The site to be bound on PTS cellobiose transporter subunit IIA, from Actinomycetes, is a helical surface where acidic side chains lie among nonpolar ones. A binder, here a nanobody, must cover the nonpolar groups while making up for the water it strips from the charged ones. All structures and outcomes below are computed, not measured, and may be mistaken.

Target sequence: MDEDYEVAFQLIATAGNAKSEAVLAIRAAREGDFDGASKLMDSAQAQILDAHKLQTGLIQQEALGNPVPINIILVHAQDHLTSAMLMNDLAGELIELHSRVAAAGVSA

Starting nanobody: EVQLVESGGGLVQPGGSLRLSCAASGFTFSSYLMSWVRQAPGKGLEWVADIFRDGETKYYVDSVKGRFTISRDNAKKSLYLQMNSLRAEDTAVYYCARVTFLSRIFGTYPHRGQGTLVTVSS

Computed backbone of the complex, before any changes:
Amino acid sequence: MDEDYEVAFQLIATAGNAKSEAVLAIRAAREGDFDGASKLMDSAQAQILDAHKLQTGLIQQEALGNPVPINIILVHAQDHLTSAMLMNDLAGELIELHSRVAAAGVSA
Amino acid sequence: EVQLVESGGGLVQPGGSLRLSCAASGFTFSSYLMSWVRQAPGKGLEWVADIFRDGETKYYVDSVKGRFTISRDNAKKSLYLQMNSLRAEDTAVYYCARVTFLSRIFGTYPHRGQGTLVTVSS
């Protein structure tokens, strides 16, 4: 019982950290710190991949006939993971944009 | 434009080895997480391996762990896949991809090359 909530809380915390690092990476790129942005993105993406592996494991168990109980906290955790994935994908595009602006030497 | 060109595929016997290469251009290669994905005949795209920007953090699908090694050379803008102990089920077109998480959810990889065919057959 508490194990079900613990996995969900772990997913929420991991997704939250990844989202925060993506935002900080965008800000670092805006300030011209592309090395810092890269390190933050690697950290965020590692957390998302580890969390996605947990999710994939649950899906595989359900396909084998061993579904985990679904509750609202687990559903909420999946929403956090999905939003973290989207945020990180968008952050990558924004960092590339800042990189192109910096290389051009002119923002307008 | 983003360009990725794979090479090194071919016909090999089970237990054999191949090394795939990917030449990248049109984007800041060193700033992206890169992947190999593959498509077996009649199947969808399957993620195979990731390599992070530093060239040291790597993830593999379970079916290739211990047999495949992903690597990159950021100075040469190149991605590699060393494939050892090949099996018939490794037969696929292999693609070098610049990856997004949305790509994995939808099974689409819009920033990938034309692919290189690997056939593992006796």

Residues are numbered sequentially along each chain. Each variant mutates the parent sequence, meaning the best nanobody so far, and its mutations are kept only where stated.

## Variant 1

Problem: Binder D54, in CDR2, lies near the like-charged target D42. Binder F101, in CDR3, rests against target Q45, I48, L49, M85, N88 and D89. Does D54N with F101Y outperform the parent sequence in predicted binding?

Solution: No, it falls far short. No reliable pose emerges, so contacts cannot apportion the loss between the mutations.

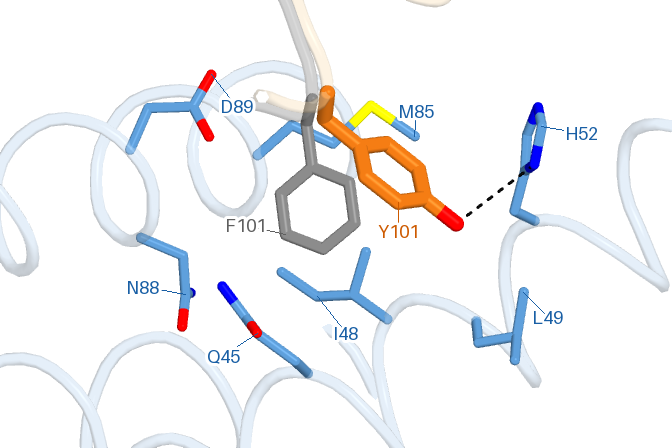
F101Y beside target I48, L49, M85 and D89, with the old side chain gray, the new one orange and target residues blue. The close-ups each come from a single predicted structure, whose polar contacts are dashed; the text counts only contacts that most of the models share.

## Variant 2

Problem: Binder G26, in CDR1, grazes target R100, while binder F52, in CDR2, covers target D42, Q45, A46 and L49. Does G26F with F52Q sacrifice predicted binding strength?

Solution: Yes, heavily, and the placement becomes uncertain. Glutamine may cover nonpolar surface poorly, but G26F could also be responsible.

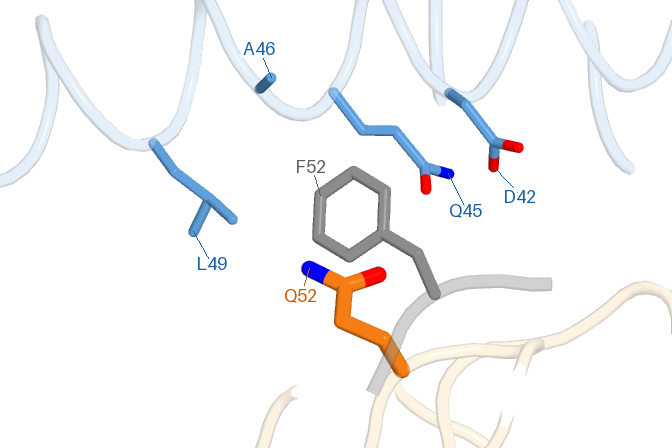
F52Q with target D42, Q45, A46 and L49.

## Variant 3

Problem: Binder R53, in CDR2, forms a salt bridge with target D42, hydrogen-bonds to Q45 and touches S38. Binder R104, in CDR3, skims target L49. Does R53L with R104Y weaken or strengthen the modelled association?

Solution: It weakens it greatly, leaving no dependable pose. Losing the salt bridge is a plausible cause, though neither mutation is tested alone.

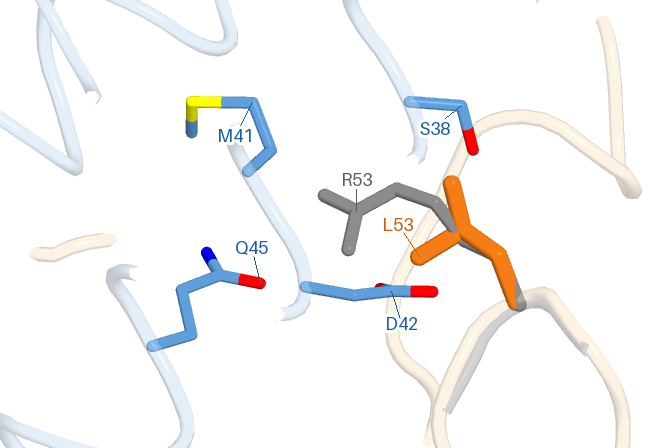
R53L laid onto the parent pose, with target S38, M41, D42 and Q45.

## Variant 4

Problem: F101V shortens the binder side chain lying on target I48, L49 and M85. Is this variant expected to bind better than the parent sequence?

Solution: No, it does worse and cannot be placed with confidence. Valine is nonpolar but probably too short to span this patch.

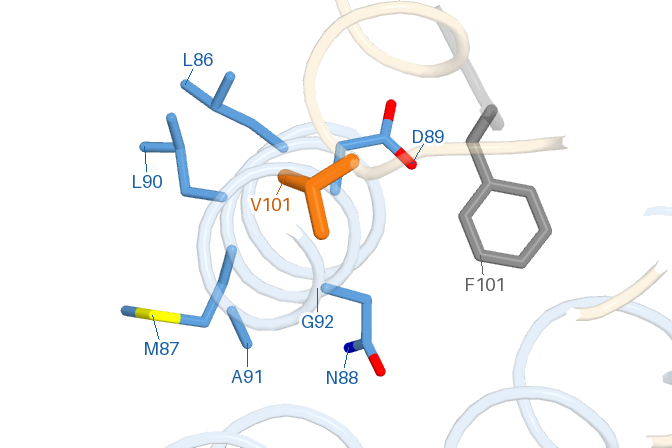
F101V laid onto the parent pose, with target L86 through G92.

## Variant 5

Problem: Binder S31, in CDR1, has no steady partner, and binder D54 sits near target D42. Does S31N with D54Y cost predicted binding strength?

Solution: No, predicted strength improves greatly, and both mutations enter the parent sequence. Binder N31 hydrogen-bonds to target E96 and S99, while binder Y54 leans on target K39 and makes a backbone hydrogen bond with D42. New bonds and relief of charge repulsion may both contribute.

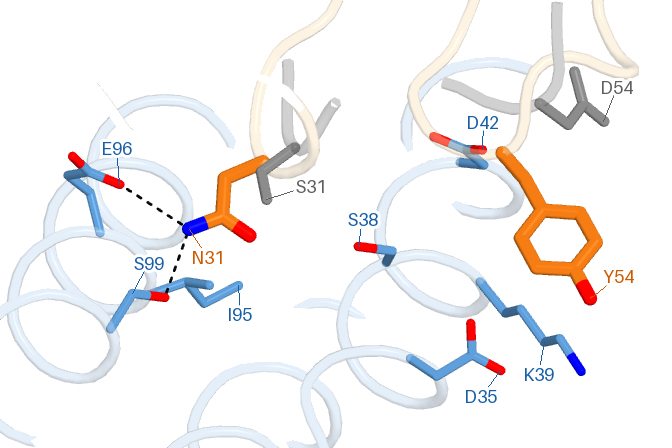
D54Y and S31N with target K39, D42, E96 and S99.

## Variant 6

Problem: Binder T28, in CDR1, hydrogen-bonds to target E96 and touches S99, and binder Y54 meets target K39 and D42. Does T28H with Y54W weaken or strengthen the computed association?

Solution: It does neither appreciably. Binder H28 touches target E96, S99 and R100 but lacks threonine's backbone bond, and binder W54 extends to target D35 and S38. Gains and losses may cancel.

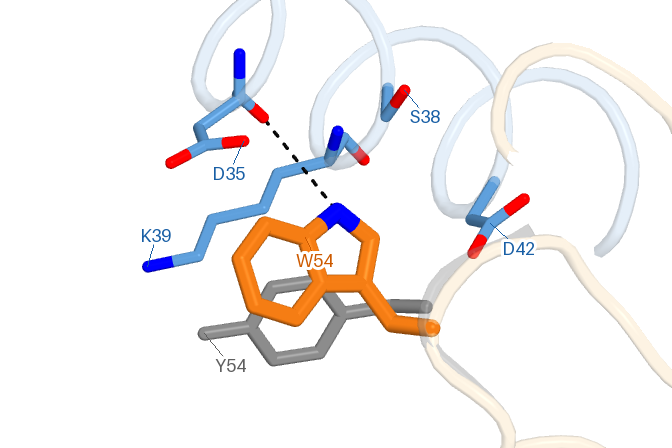
Y54W with target D35, S38, K39 and D42.

## Variant 7

Problem: F101Y, now alone, adds a hydroxyl to the binder ring contacting target I48, L49 and M85. Does it beat the parent sequence in predicted binding?

Solution: No, it underperforms. The contacts are unchanged and do not explain the loss, though a polar hydroxyl may be costly beside nonpolar residues.

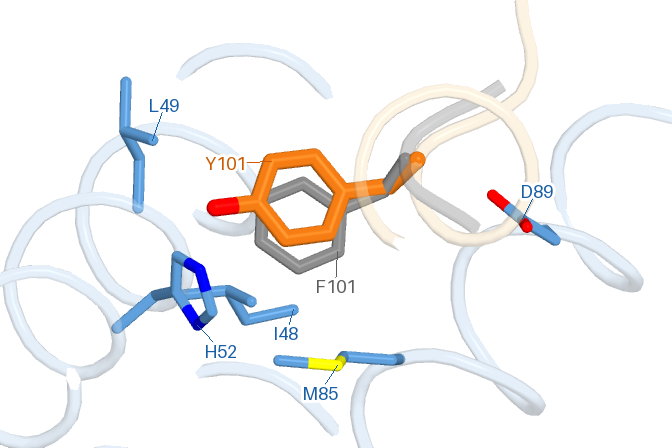
F101Y with target I48, L49, H52, M85 and D89.

## Variant 8

Problem: Y54M replaces the binder ring resting on target K39. Does it sacrifice modelled binding strength?

Solution: No, modelled strength improves, and M54 is carried forward. Methionine keeps the contacts with target K39 and D42 and adds S38. A flexible chain may fit this helix better than a ring.

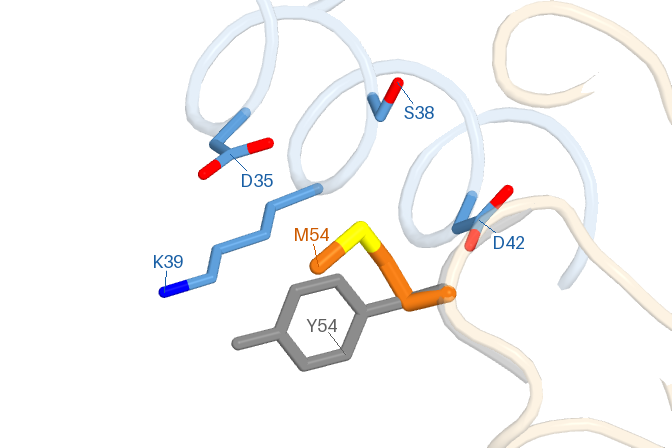
Y54M with target D35, S38, K39 and D42.

## Variant 9

Problem: Binder R53 engages target S38, M41, D42 and Q45, while binder I105, in CDR3, touches target H52. Does R53Y with I105W loosen or tighten the predicted association?

Solution: It loosens it severely, with no trustworthy pose. The lost positive charge may be responsible, as may tryptophan's bulk.

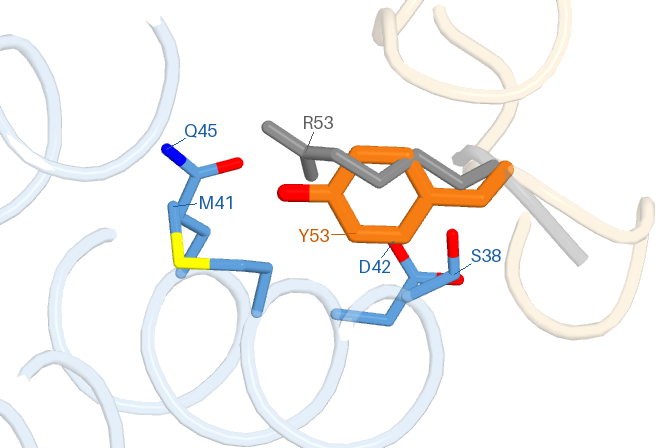
R53Y laid onto the parent pose, with target S38, M41, D42 and Q45.

## Variant 10

Problem: Binder N31 hydrogen-bonds to target E96 and S99. Does N31H outperform the parent sequence in computed binding?

Solution: No, it is about on par. Histidine bonds to target E96 and touches F34, perhaps offsetting the lost bonds to target S99 and between binder T28 and target E96.

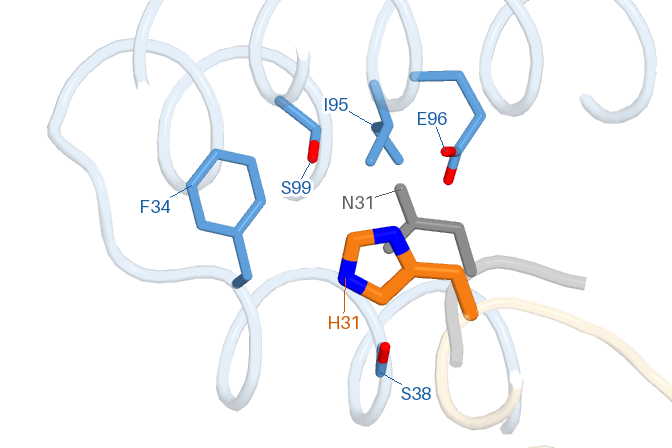
N31H with target F34, E96 and S99.

## Variant 11

Problem: R53H changes only the binder arginine bonded to target D42 and Q45. Does it give up predicted binding strength?

Solution: Yes, a great deal, and the pose is unresolved. Histidine is shorter and mostly neutral, so it probably cannot sustain the salt bridge.

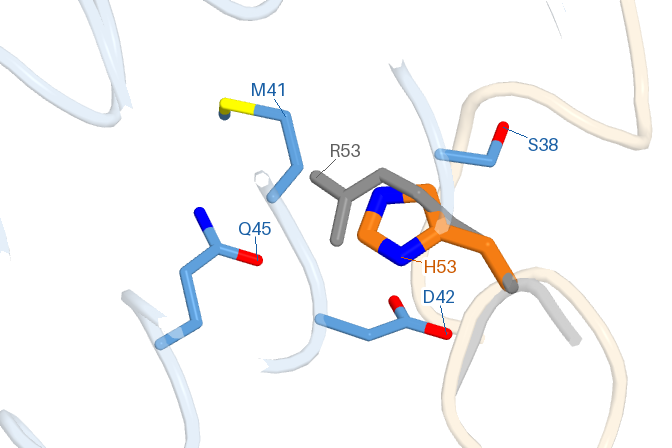
R53H laid onto the parent pose, with target S38, M41, D42 and Q45.

## Variant 12

Problem: F101M replaces the binder ring on target I48, L49 and M85 with an unbranched chain. Does it weaken or strengthen the modelled association?

Solution: It strengthens it, and M101 joins the parent sequence. Methionine retains those contacts and the backbone bond to target D89, and adds Q45. Binder Y59 also regains a hydrogen bond to target D50. A pliable nonpolar chain may let neighboring residues settle closer.

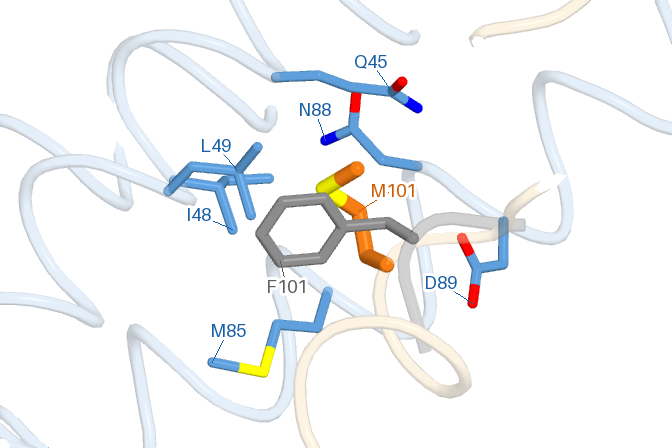
F101M with target Q45, I48, L49, M85 and D89.

## Variant 13

Problem: Binder M101 lies across target Q45, I48, L49 and M85. Is M101Y predicted to bind better than the parent sequence?

Solution: No, it does far worse. Tyrosine reaches target H52 and bonds to the backbone of I48, but loses Q45, and the bond from binder Y59 to target D50 disappears. The rigid, polar-tipped ring again seems a poor fit.

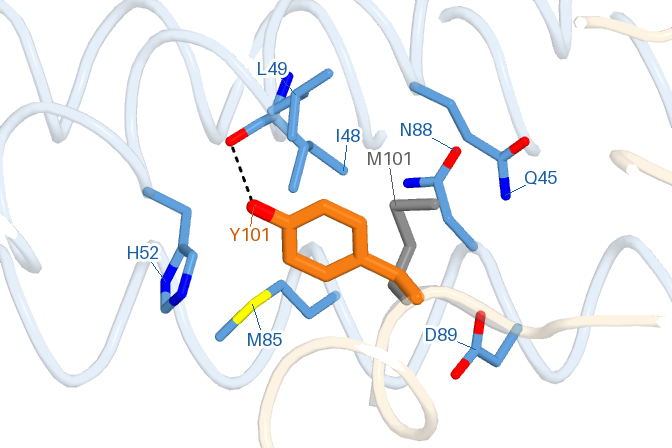
M101Y with target Q45, I48, L49, H52 and M85.

## Variant 14

Problem: Binder N31 bonds to target E96 and S99, and binder M101 covers target Q45, I48, L49 and M85. Does N31R with M101F sacrifice expected binding strength?

Solution: Yes, it does. Binder R31 gains a salt bridge with target E96, but binder G26 and T28 lose their hydrogen bonds, and F101 misses target M85. Undoing the favorable F101M probably contributes, while the effect of N31R remains unclear.

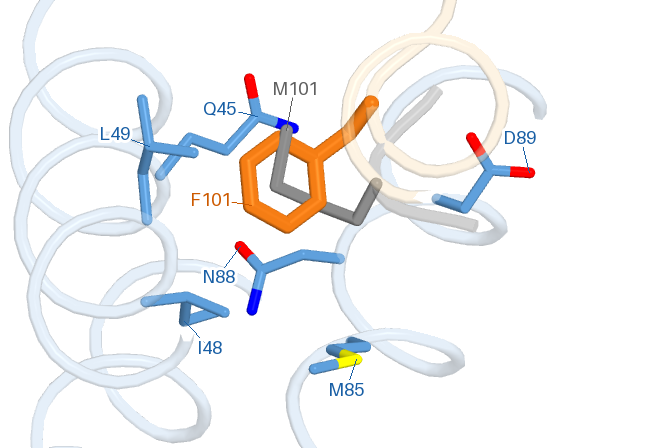
M101F with target Q45, I48, L49, M85 and D89.

## Variant 15

Problem: R53S puts a small polar residue where the binder meets target S38, M41, D42 and Q45. Does the predicted association weaken or strengthen?

Solution: It weakens sharply, and no convincing pose remains. Serine can form hydrogen bonds, so this suggests that the position also needs arginine's reach and charge.

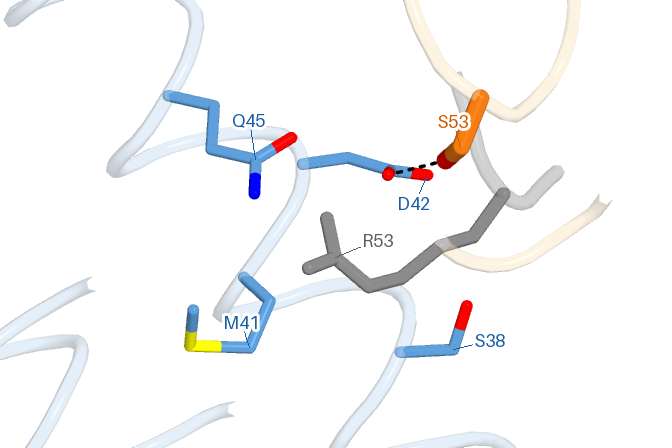
R53S with target S38, M41, D42 and Q45.

## Variant 16

Problem: Binder F27, in CDR1, only brushes target E96 and R100, and binder D50, in CDR2, scarcely meets target L49. Does F27L with D50N surpass the parent sequence in modelled binding?

Solution: No, it underperforms. Both positions stay peripheral, and binder Y32 even gains a bond to target E96, so contacts do not explain the loss. The original residues may support the loop shapes.

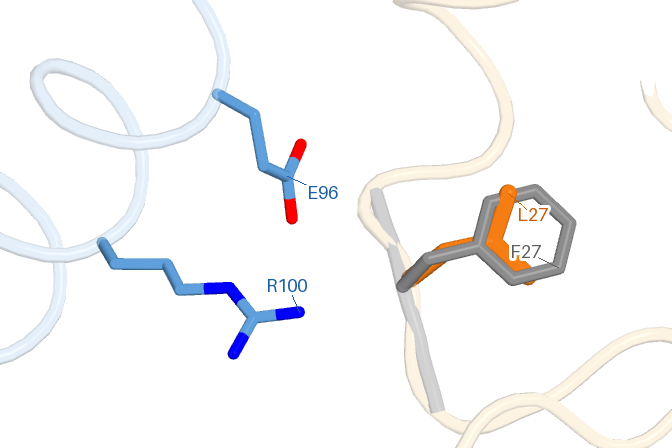
F27L with target E96 and R100.

## Variant 17

Problem: Binder M54 touches target S38 and K39. Does M54Q sacrifice predicted binding strength?

Solution: No, predicted strength is roughly preserved, and the parent sequence keeps M54. Glutamine still touches target K39 and hydrogen-bonds to D35 and S38. Length and flexibility may matter more here than nonpolar character.

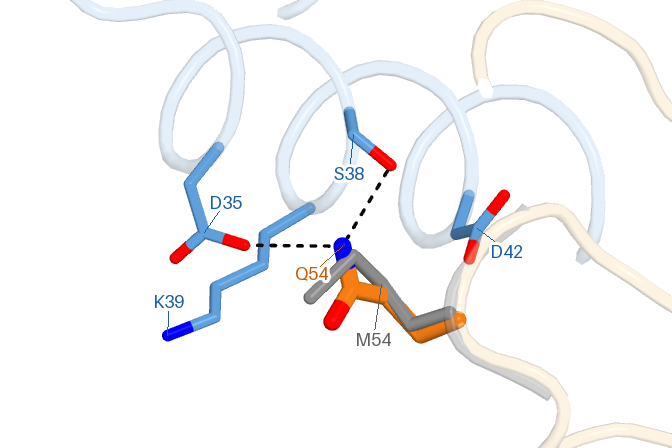
M54Q with target D35, S38, K39 and D42.

## What the predictions favor

The best design is variant 12, which carries S31N, D54M and F101M and is predicted to bind far better than the start.

Final sequence: EVQLVESGGGLVQPGGSLRLSCAASGFTFSNYLMSWVRQAPGKGLEWVADIFRMGETKYYVDSVKGRFTISRDNAKKSLYLQMNSLRAEDTAVYYCARVTMLSRIFGTYPHRGQGTLVTVSS

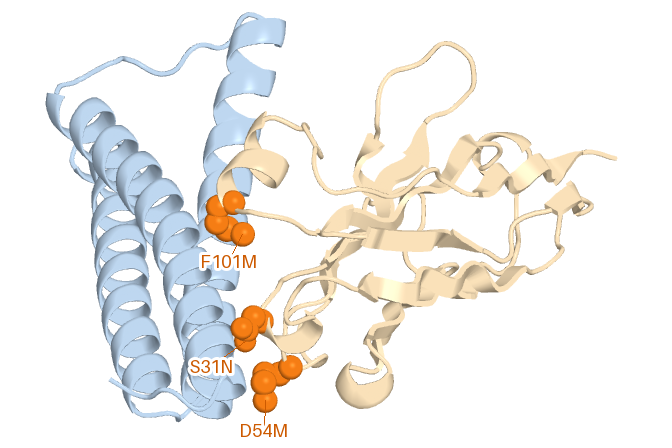
The final complex, with the target pale blue, the binder pale orange and side chains that differ from the start as orange spheres.

The predictions favor arginine at binder position 53, paired with target D42 and Q45, since every variant lacking it fares far worse. At binder position 101 they favor a long, flexible, nonpolar chain over target I48, L49 and M85. Methionine leads phenylalanine there, which in turn leads tyrosine and valine.

Binder position 54 does best with a flexible, neutral residue, methionine or glutamine. Position 31 suits a hydrogen-bonding partner for target E96, asparagine or histidine. Keeping binder F52, F27 and D50 also looks prudent, although that evidence comes only from paired mutations.

The predictions argue against replacing binder R53, against a short or hydroxyl-bearing side chain at position 101 and, less directly, against a negative charge at position 54 beside target D42.